The target is a predicted nucleotidyltransferase from bacteria.

Target sequence: MEIIDQIISVLEGVEGLKLAIIYGSAVTGTMRGDSDVDIAVLFNHVLDAEQKIELSRLLAQTLRRDVDLVDLAELSGTILKQILCKGRVVIKKDLQALANLYKRMIYNQTDMMPYVIRTLEQRQQRFING

Starting nanobody, numbered sequentially along its chain: QVQLQESGGGLVQAGGSLRLSCAASGRLFLIVAIGWFRQAPGKEREFVATVLAANNETVYADFVKGRFTLSRDNAKNMVYLQMNSLKPEDTAVYYCGARYGLEGLGPAEGYQYWGQGTQVTVSS

Computed backbone of the complex, before any changes:
Amino acid sequence: MEIIDQIISVLEGVEGLKLAIIYGSAVTGTMRGDSDVDIAVLFNHVLDAEQKIELSRLLAQTLRRDVDLVDLAELSGTILKQILCKGRVVIKKDLQALANLYKRMIYNQTDMMPYVIRTLEQRQQRFING
Amino acid sequence: QVQLQESGGGLVQAGGSLRLSCAASGRLFLIVAIGWFRQAPGKEREFVATVLAANNETVYADFVKGRFTLSRDNAKNMVYLQMNSLKPEDTAVYYCGARYGLEGLGPAEGYQYWGQGTQVTVSS
Repeated sequence: MEIIDQIISVLEGVEGLKLAIIYGSAVTGTMRGDSDVDIAVLFNHVLDAEQKIELSRLLAQTLRRDVDLVDLAELSGTILKQILCKGRVVIKKDLQALANLYKRMIYNQTDMMPYVIRTLEQRQQRFING
Repeated sequence: QVQLQESGGGLVQAGGSLRLSCAASGRLFLIVAIGWFRQAPGKEREFVATVLAANNETVYADFVKGRFTLSRDNAKNMVYLQMNSLKPEDTAVYYCGARYGLEGLGPAEGYQYWGQGTQVTVSS
């Protein structure tokens, strides 16, 4: 009755699924009995709002916990890096899709980091002056 | 909500053929399998065949022995059971079922949604 086995039981046969990754407290060993489960998924399409709700509900029902579900297709920057670097891949049906996510993470680090730093510096300067 | 509607049942002589159809509609996103079961009077609902949504792989009960073929038309959300070489013991109500999760495809208890059933009667 591991959380991972339960996630696999829900997701493994769903059409179009490419990847599932757990992250956050479930992976770091800090999970409490009532902690939310953080799950990232990738499908062959971008999930619409109703699909996210349906999937979150089915997962939450199976796990008997609240589920925080994100679509990897919509992620970039620091959150994508955290999921890929600190998460645990529990379903890996498309290795090329996983490789492409790593490529996007690397491009985000090299191309976007100066813009993020500049934005944070502008916000910090306003806070100091205000 | 998933809705299933069977059709194609009827009376046929032994050795004949029938094609059953299951029209699936509603929220199919998380459904992983759509299958056929049958129930003769006084018996439990028995697994016949199922098709997996992710890869269209089919699984058949042993008694089928190549006589039935399951296929899926994804564009129309239709599942078809072609039944050939029918025998009187194939007489039953045939039900289409849909399920979440892949664990235990044979037991009827694993299926959450059912159609109303279609009668197949095979005369000797």

Every structure and outcome here is computed; none comes from an experiment.

Round 1. Can the V32I+L102I variant out-bind the starting nanobody?

Prediction: No, it falls far short. In CDR1, I32 keeps the valine's contacts with target G13 and V14. In CDR3, I102 shifts from target E12 and G13 to S9 and V10, while binder Y100 loses target L58. Isoleucine branches closer to the backbone than leucine, which may reposition CDR3, though neither mutation is tested alone.

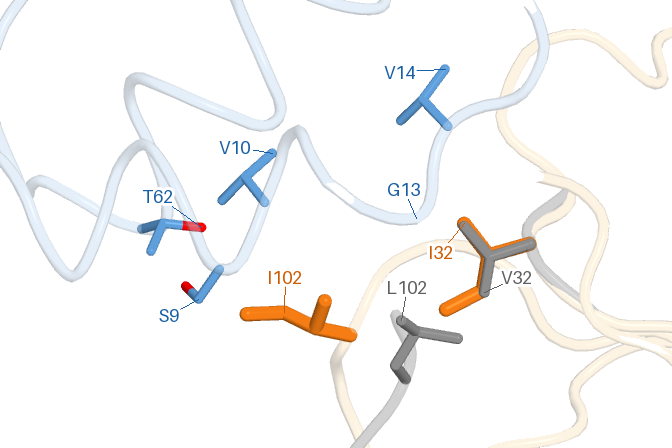
V32I+L102I near target S9, V10, G13, V14 and T62, with the old binder overlaid on the new pose (old side chains gray, new orange, target blue). The close-ups each come from a single predicted structure, whose polar contacts are dashed; only those that persist from model to model count as bonds in the text.

Round 2. Is it true that A53R+G101R would leave binding unaffected?

Prediction: No, binding would rise. In CDR2, A53 only grazes target G13 and E15, whereas R53 forms a salt bridge with E15. In CDR3, G101 hardly reaches target S9, whereas R101 lies against S9 and V10. Either longer side chain could supply the gain by reaching underused surface. This variant becomes the parent sequence, on which further mutations are made.

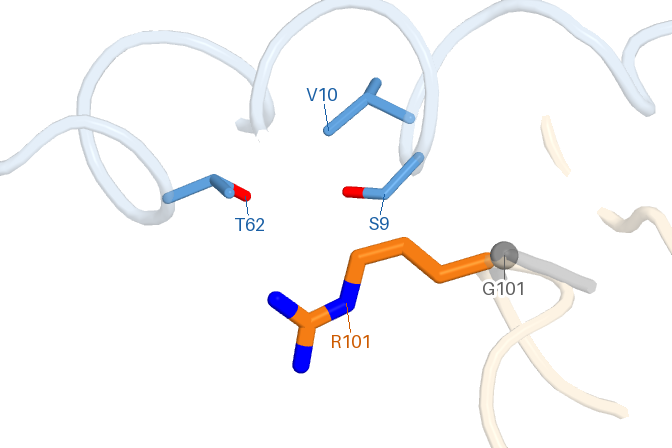
G101R beside target S9, V10 and T62.

Round 3. Does Y100H+R101M+E103P+P107L make the nanobody a weaker binder?

Prediction: Yes, much weaker. H100 loses the tyrosine's contact with target L58, and M101 trades target S9 for G13 and L58 while keeping V10. P103 only brushes the target, and L107 stays clear. Binder F29 and R53 gain packing, but V32 leaves target V14 and L102 leaves target E12 and G13, suggesting a poorer fit across the loops.

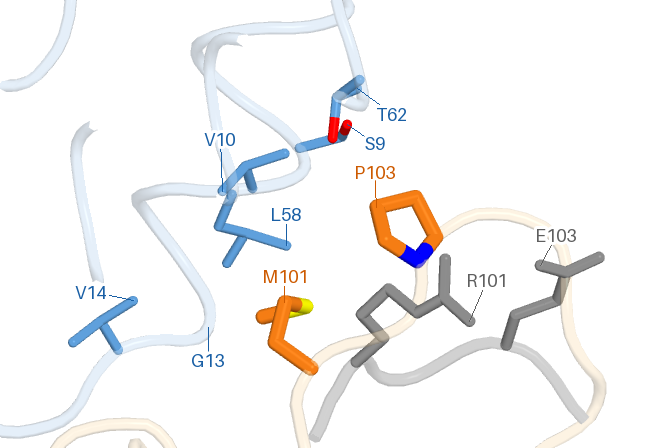
R101M+E103P near target V10, G13, L58 and T62, with the old binder overlaid on the new pose.

Round 4. Can R53N+Y100F out-bind the parent sequence?

Prediction: No, it falls short. Neutral N53 gives up the salt bridge to target E15. F100 still rests on target L58 without the tyrosine hydroxyl, but binder R101 slips off target S9. Either mutation could be responsible.

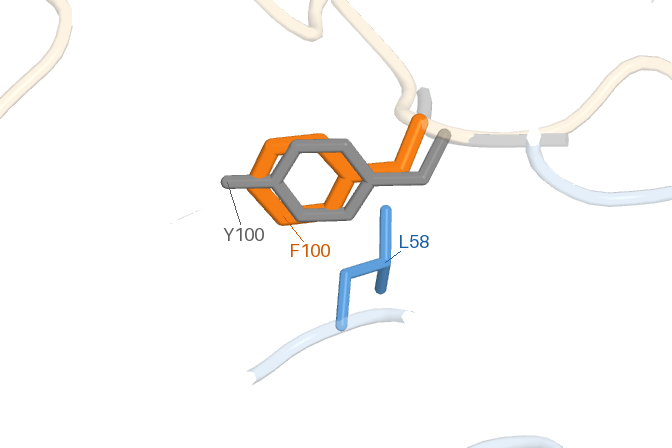
Y100F beside target L58.

Round 5. Would L30F+R53L+A54S+R101L leave binding unaffected?

Prediction: No, binding would drop sharply. In CDR1, L30 sits against target V14, E54, L55 and L58; F30 exchanges V14 for Q51. L53 touches target E15 without pairing with its charge, and binder R27 loses its salt bridge to target E54. New contacts, including a hydrogen bond from S54 to the target E12 backbone and L101 against target V14 and L58, apparently do not compensate.

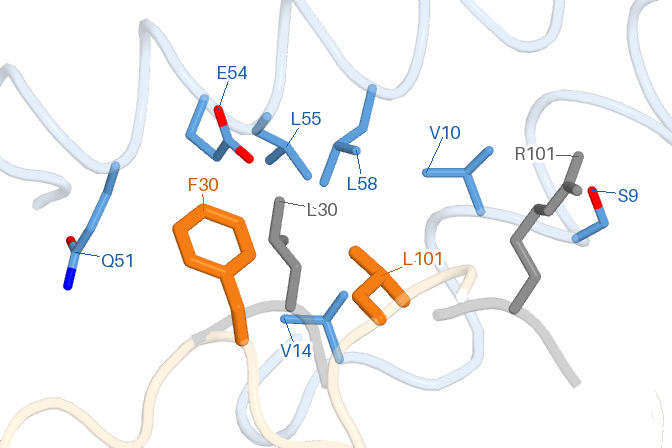
L30F+R101L among target V10, V14, Q51, E54, L55 and L58.

Round 6. Does L30H+R53H weaken binding?

Prediction: Yes, greatly. The variant has no reliable modelled pose, so its contacts are unknown. A polar histidine plausibly suits target V14, L55 and L58 less well than binder L30 does, and the mostly neutral H53 is an unlikely salt-bridge partner for target E15.

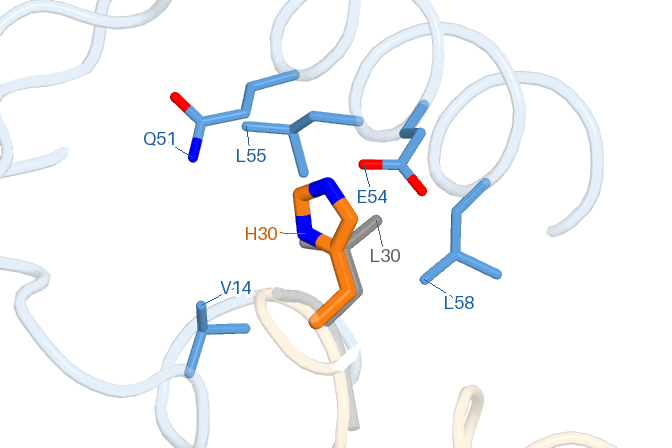
L30H overlaid on the parent pose, near target V14, E54, L55 and L58.

Round 7. Can F29D+L30T+Y100I+R101M bind more tightly than the parent sequence?

Prediction: No, it falls far short and cannot be placed with confidence. In the parent sequence, CDR1 residue F29 nestles against target F43, L47 and Q51, beside the patch that binder L30 covers. Charged and polar replacements probably suit this largely oily surface badly, although the CDR3 mutations also replace residues touching target L58, S9 and V10.

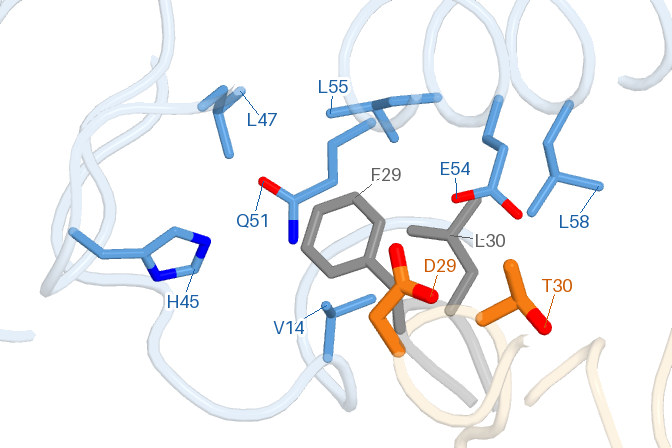
F29D+L30T overlaid on the parent pose, near target V14, L47, Q51, L55 and L58.

Round 8. Is it true that Y100V+R101Y would make no difference to binding?

Prediction: No, binding would drop steeply, and no dependable pose emerges. Valine may be too short to reach target L58 as Y100 does, and a rigid ring may not follow the flexible R101 across target S9 and V10.

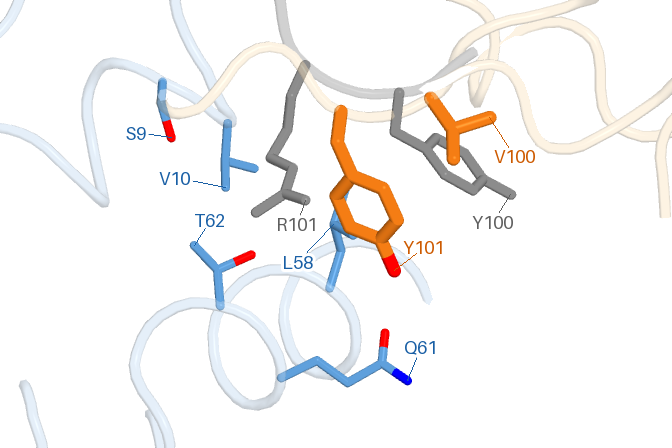
Y100V+R101Y overlaid on the parent pose, near target S9, V10, L58 and T62.

Round 9. Does G104D+G106R make the nanobody a weaker binder?

Prediction: No, a stronger one. Neither CDR3 position holds a steady target contact before or after. Elsewhere, binder F29 gains target V14, and the backbone of binder L102 forms a hydrogen bond with that of target S9. Replacing flexible glycines may steady the loop in a useful shape. Both mutations join the parent sequence.

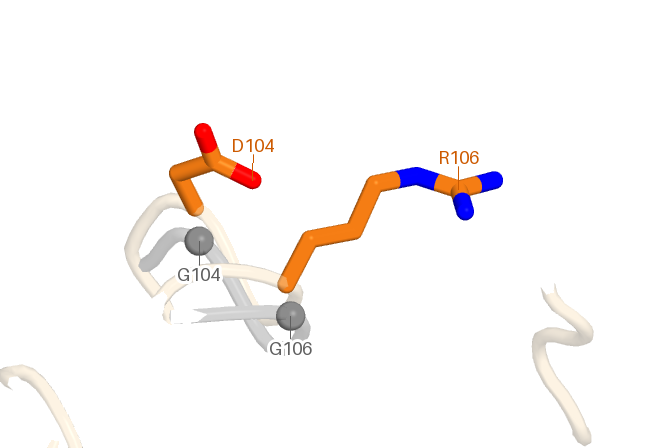
G104D+G106R, with no target residue close enough to draw.

Round 10. Can F29W+L30I+Y100Q+L102Y out-bind the parent sequence?

Prediction: No, it falls far behind, and its placement is uncertain. The mutations replace binder residues that cover target F43, L47, L55, L58 and G13, among others. Larger rings at 29 and 102, altered branching at 30 or a polar amide at 100 could each spoil that fit.

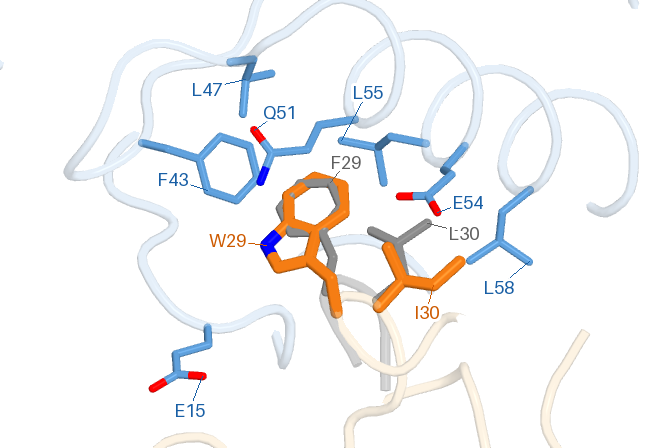
F29W+L30I near target F43, L47, Q51, L55 and L58.

Round 11. Would binding be unaffected by F29R+V32A?

Prediction: No, it would fall a long way, leaving no trustworthy pose. Arginine brings a charge to the position where F29 meets target V14, F43 and L47, and alanine offers less surface than V32 to target G13 and V14. Lost hydrophobic packing is a likely cause.

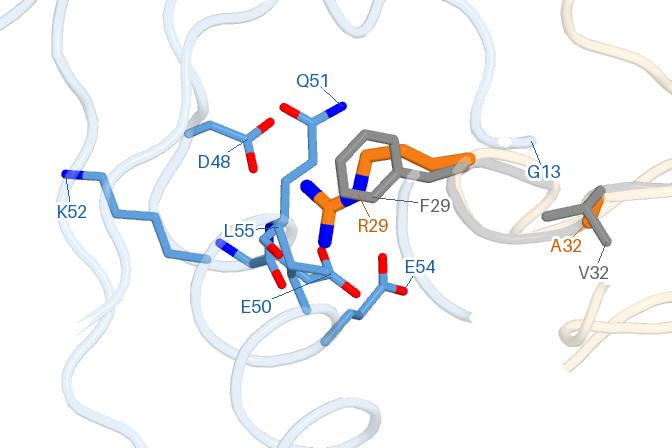
F29R+V32A overlaid on the parent pose, near target G13, E50, Q51, E54 and L55.

Round 12. Does V32Y+R101Y weaken binding?

Prediction: Yes, severely. In the parent sequence, V32 lies against target G13 and V14, while R101 touches target S9 and V10 and now hydrogen-bonds to T62. Bulky tyrosines may fit poorly in these places, but the variant's pose is too uncertain to show it.

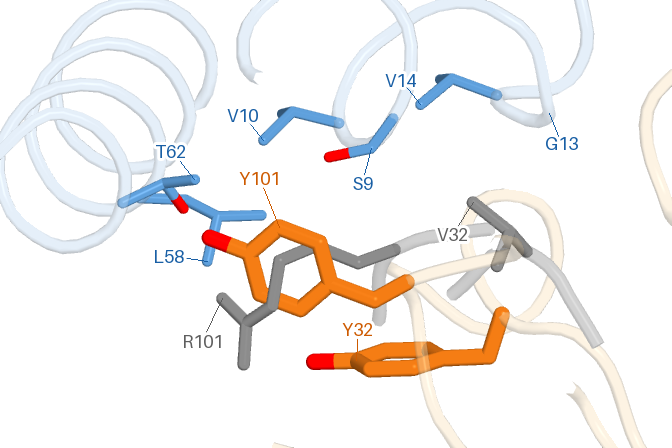
V32Y+R101Y overlaid on the parent pose, near target S9, V10, G13, V14 and T62.

Round 13. Can I31V+R101H+L102I+E103L bind better than the parent sequence?

Prediction: No, it falls far short. V31 loses a glancing contact with target G13. H101 keeps the hydrogen bond to target T62 but no longer packs against it. I102 keeps its backbone bond while moving its packing from target G13 to S9, and L103 picks up target M1. These modest shifts do not readily explain so large a loss.

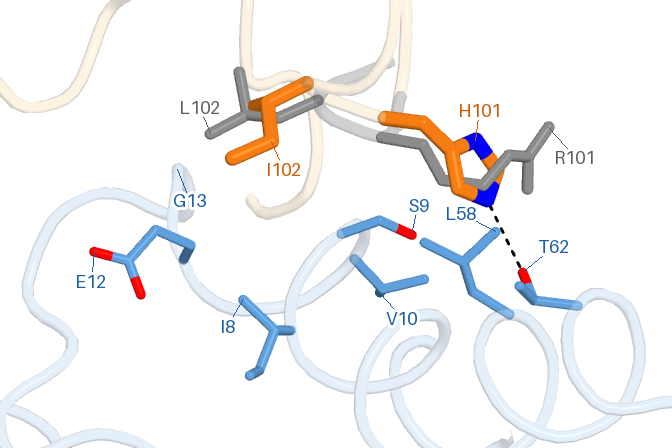
R101H+L102I near target S9, V10, E12, G13 and T62.

Round 14. Is it true that A54Y+T58I+E103P+G110R would leave binding unaffected?

Prediction: No, binding would rise. In CDR2, A54 touches only target G13, whereas the broader Y54 covers both G13 and E15. Binder I58, P103 and R110 make no lasting target contact. The ring may explain the gain, but so might a stiffer CDR3 or a more positive net charge facing an acidic site. All four mutations enter the parent sequence.

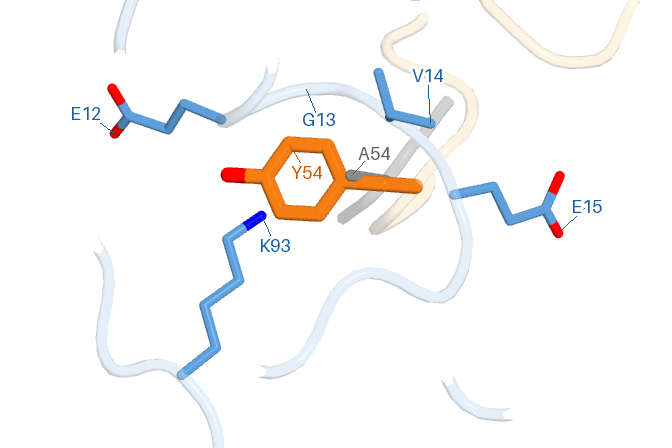
A54Y beside target E12, G13, V14, E15 and K93.

Round 15. Does R27H+V32N+R53W+R101L make the nanobody a weaker binder?

Prediction: Yes, far weaker, with no convincing pose. The mutations remove the arginines that pair with target E50, E54 and E15 and hydrogen-bond to T62. They also make binder position 32 polar where valine meets target G13 and V14. The individual costs cannot be separated.

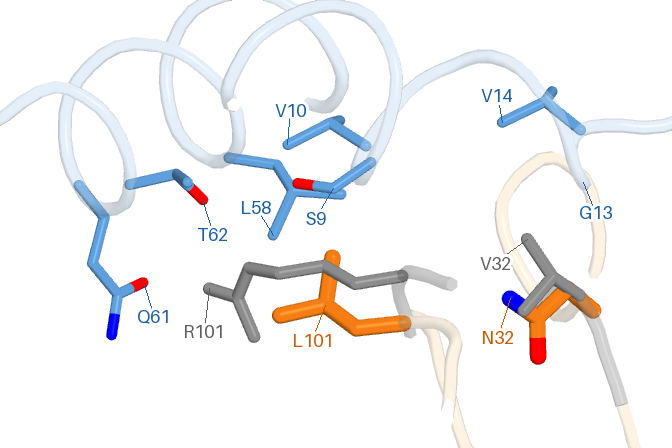
V32N+R101L near target S9, V10, G13, V14 and T62.

Round 16. Can R27S+L102K out-bind the parent sequence?

Prediction: No, it falls short. In CDR1, S27 replaces salt bridges to target E50 and E54 with a hydrogen bond to E54. K102 keeps the backbone bond to target S9 and contact with E12, but loses G13. Binder R101 moves its hydrogen bond from target T62 to S9. Lysine may fit this stretch less snugly than leucine, though S27 could also contribute.

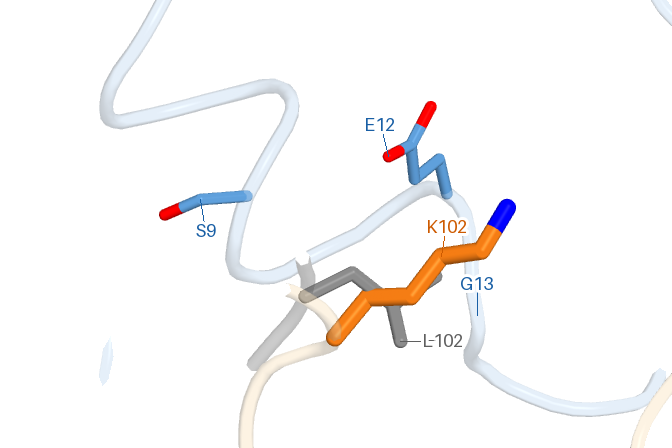
L102K beside target S9, E12 and G13.

Round 17. Would R27Q+R53T leave binding unaffected?

Prediction: Yes, essentially unaffected. Q27 loses the salt bridges to target E50 and E54 but still lies against E54 and hydrogen-bonds to it. T53 gives up the bridge to target E15 and only skims the surface. These charge pairs therefore seem dispensable, perhaps because water competes for them. The parent sequence is kept.

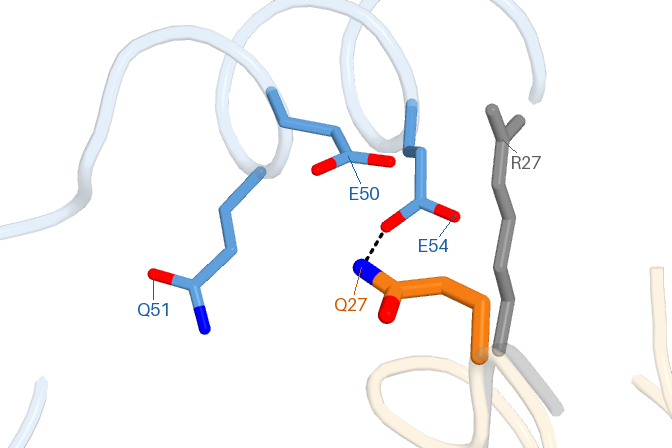
R27Q beside target E50, Q51 and E54.

Round 18. Does R27Y+L102F weaken binding?

Prediction: Yes, by a wide margin. Y27 rests on target E50 and E54 without salt bridges and hydrogen-bonds to the Q51 backbone. F102 retains target S9 and E12 but loses G13. Since round 17 tolerates losing R27, suspicion falls on L102F, although the ring at 27 may carry its own cost.

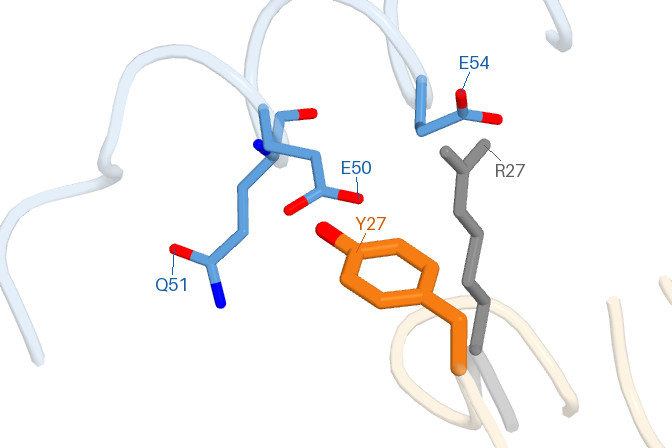
R27Y beside target E50, Q51 and E54.

The best design comes from round 14 and is predicted to bind far better than the start. It carries A53R+A54Y+T58I+G101R+E103P+G104D+G106R+G110R.

Final sequence: QVQLQESGGGLVQAGGSLRLSCAASGRLFLIVAIGWFRQAPGKEREFVATVLRYNNEIVYADFVKGRFTLSRDNAKNMVYLQMNSLKPEDTAVYYCGARYRLPDLRPAERYQYWGQGTQVTVSS

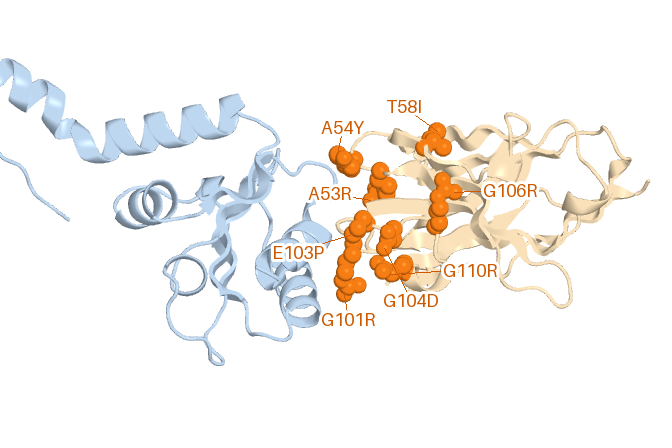
The final complex, with the target pale blue, the binder pale orange and side chains that differ from the start as orange spheres.

Against this target, the predictions favor a closely fitted hydrophobic core in CDR1: phenylalanine at 29 for target V14, F43 and L47, leucine at 30 for target V14, L55 and L58, and compact valine at 32 for target G13 and V14. In CDR3 they favor tyrosine at 100 on target L58, a long arginine at 101 across target S9, V10 and T62, and leucine at 102 on target E12 and G13. Every replacement of L102 with a reliable pose loses that G13 contact.

Around this core, binder R27, R53 and framework R72 pair with target glutamates, although neutral, polar Q27 and T53 together do about as well. A ring at binder position 54 and the replacement of CDR3 glycines accompany predicted gains. Because mutations always come in groups, each preference is an inference. The predictions argue against polar or charged residues at 29, 30 and 32, bulkier rings at those positions or at 102, and even the seemingly mild exchange of leucine for isoleucine at 30 or 102.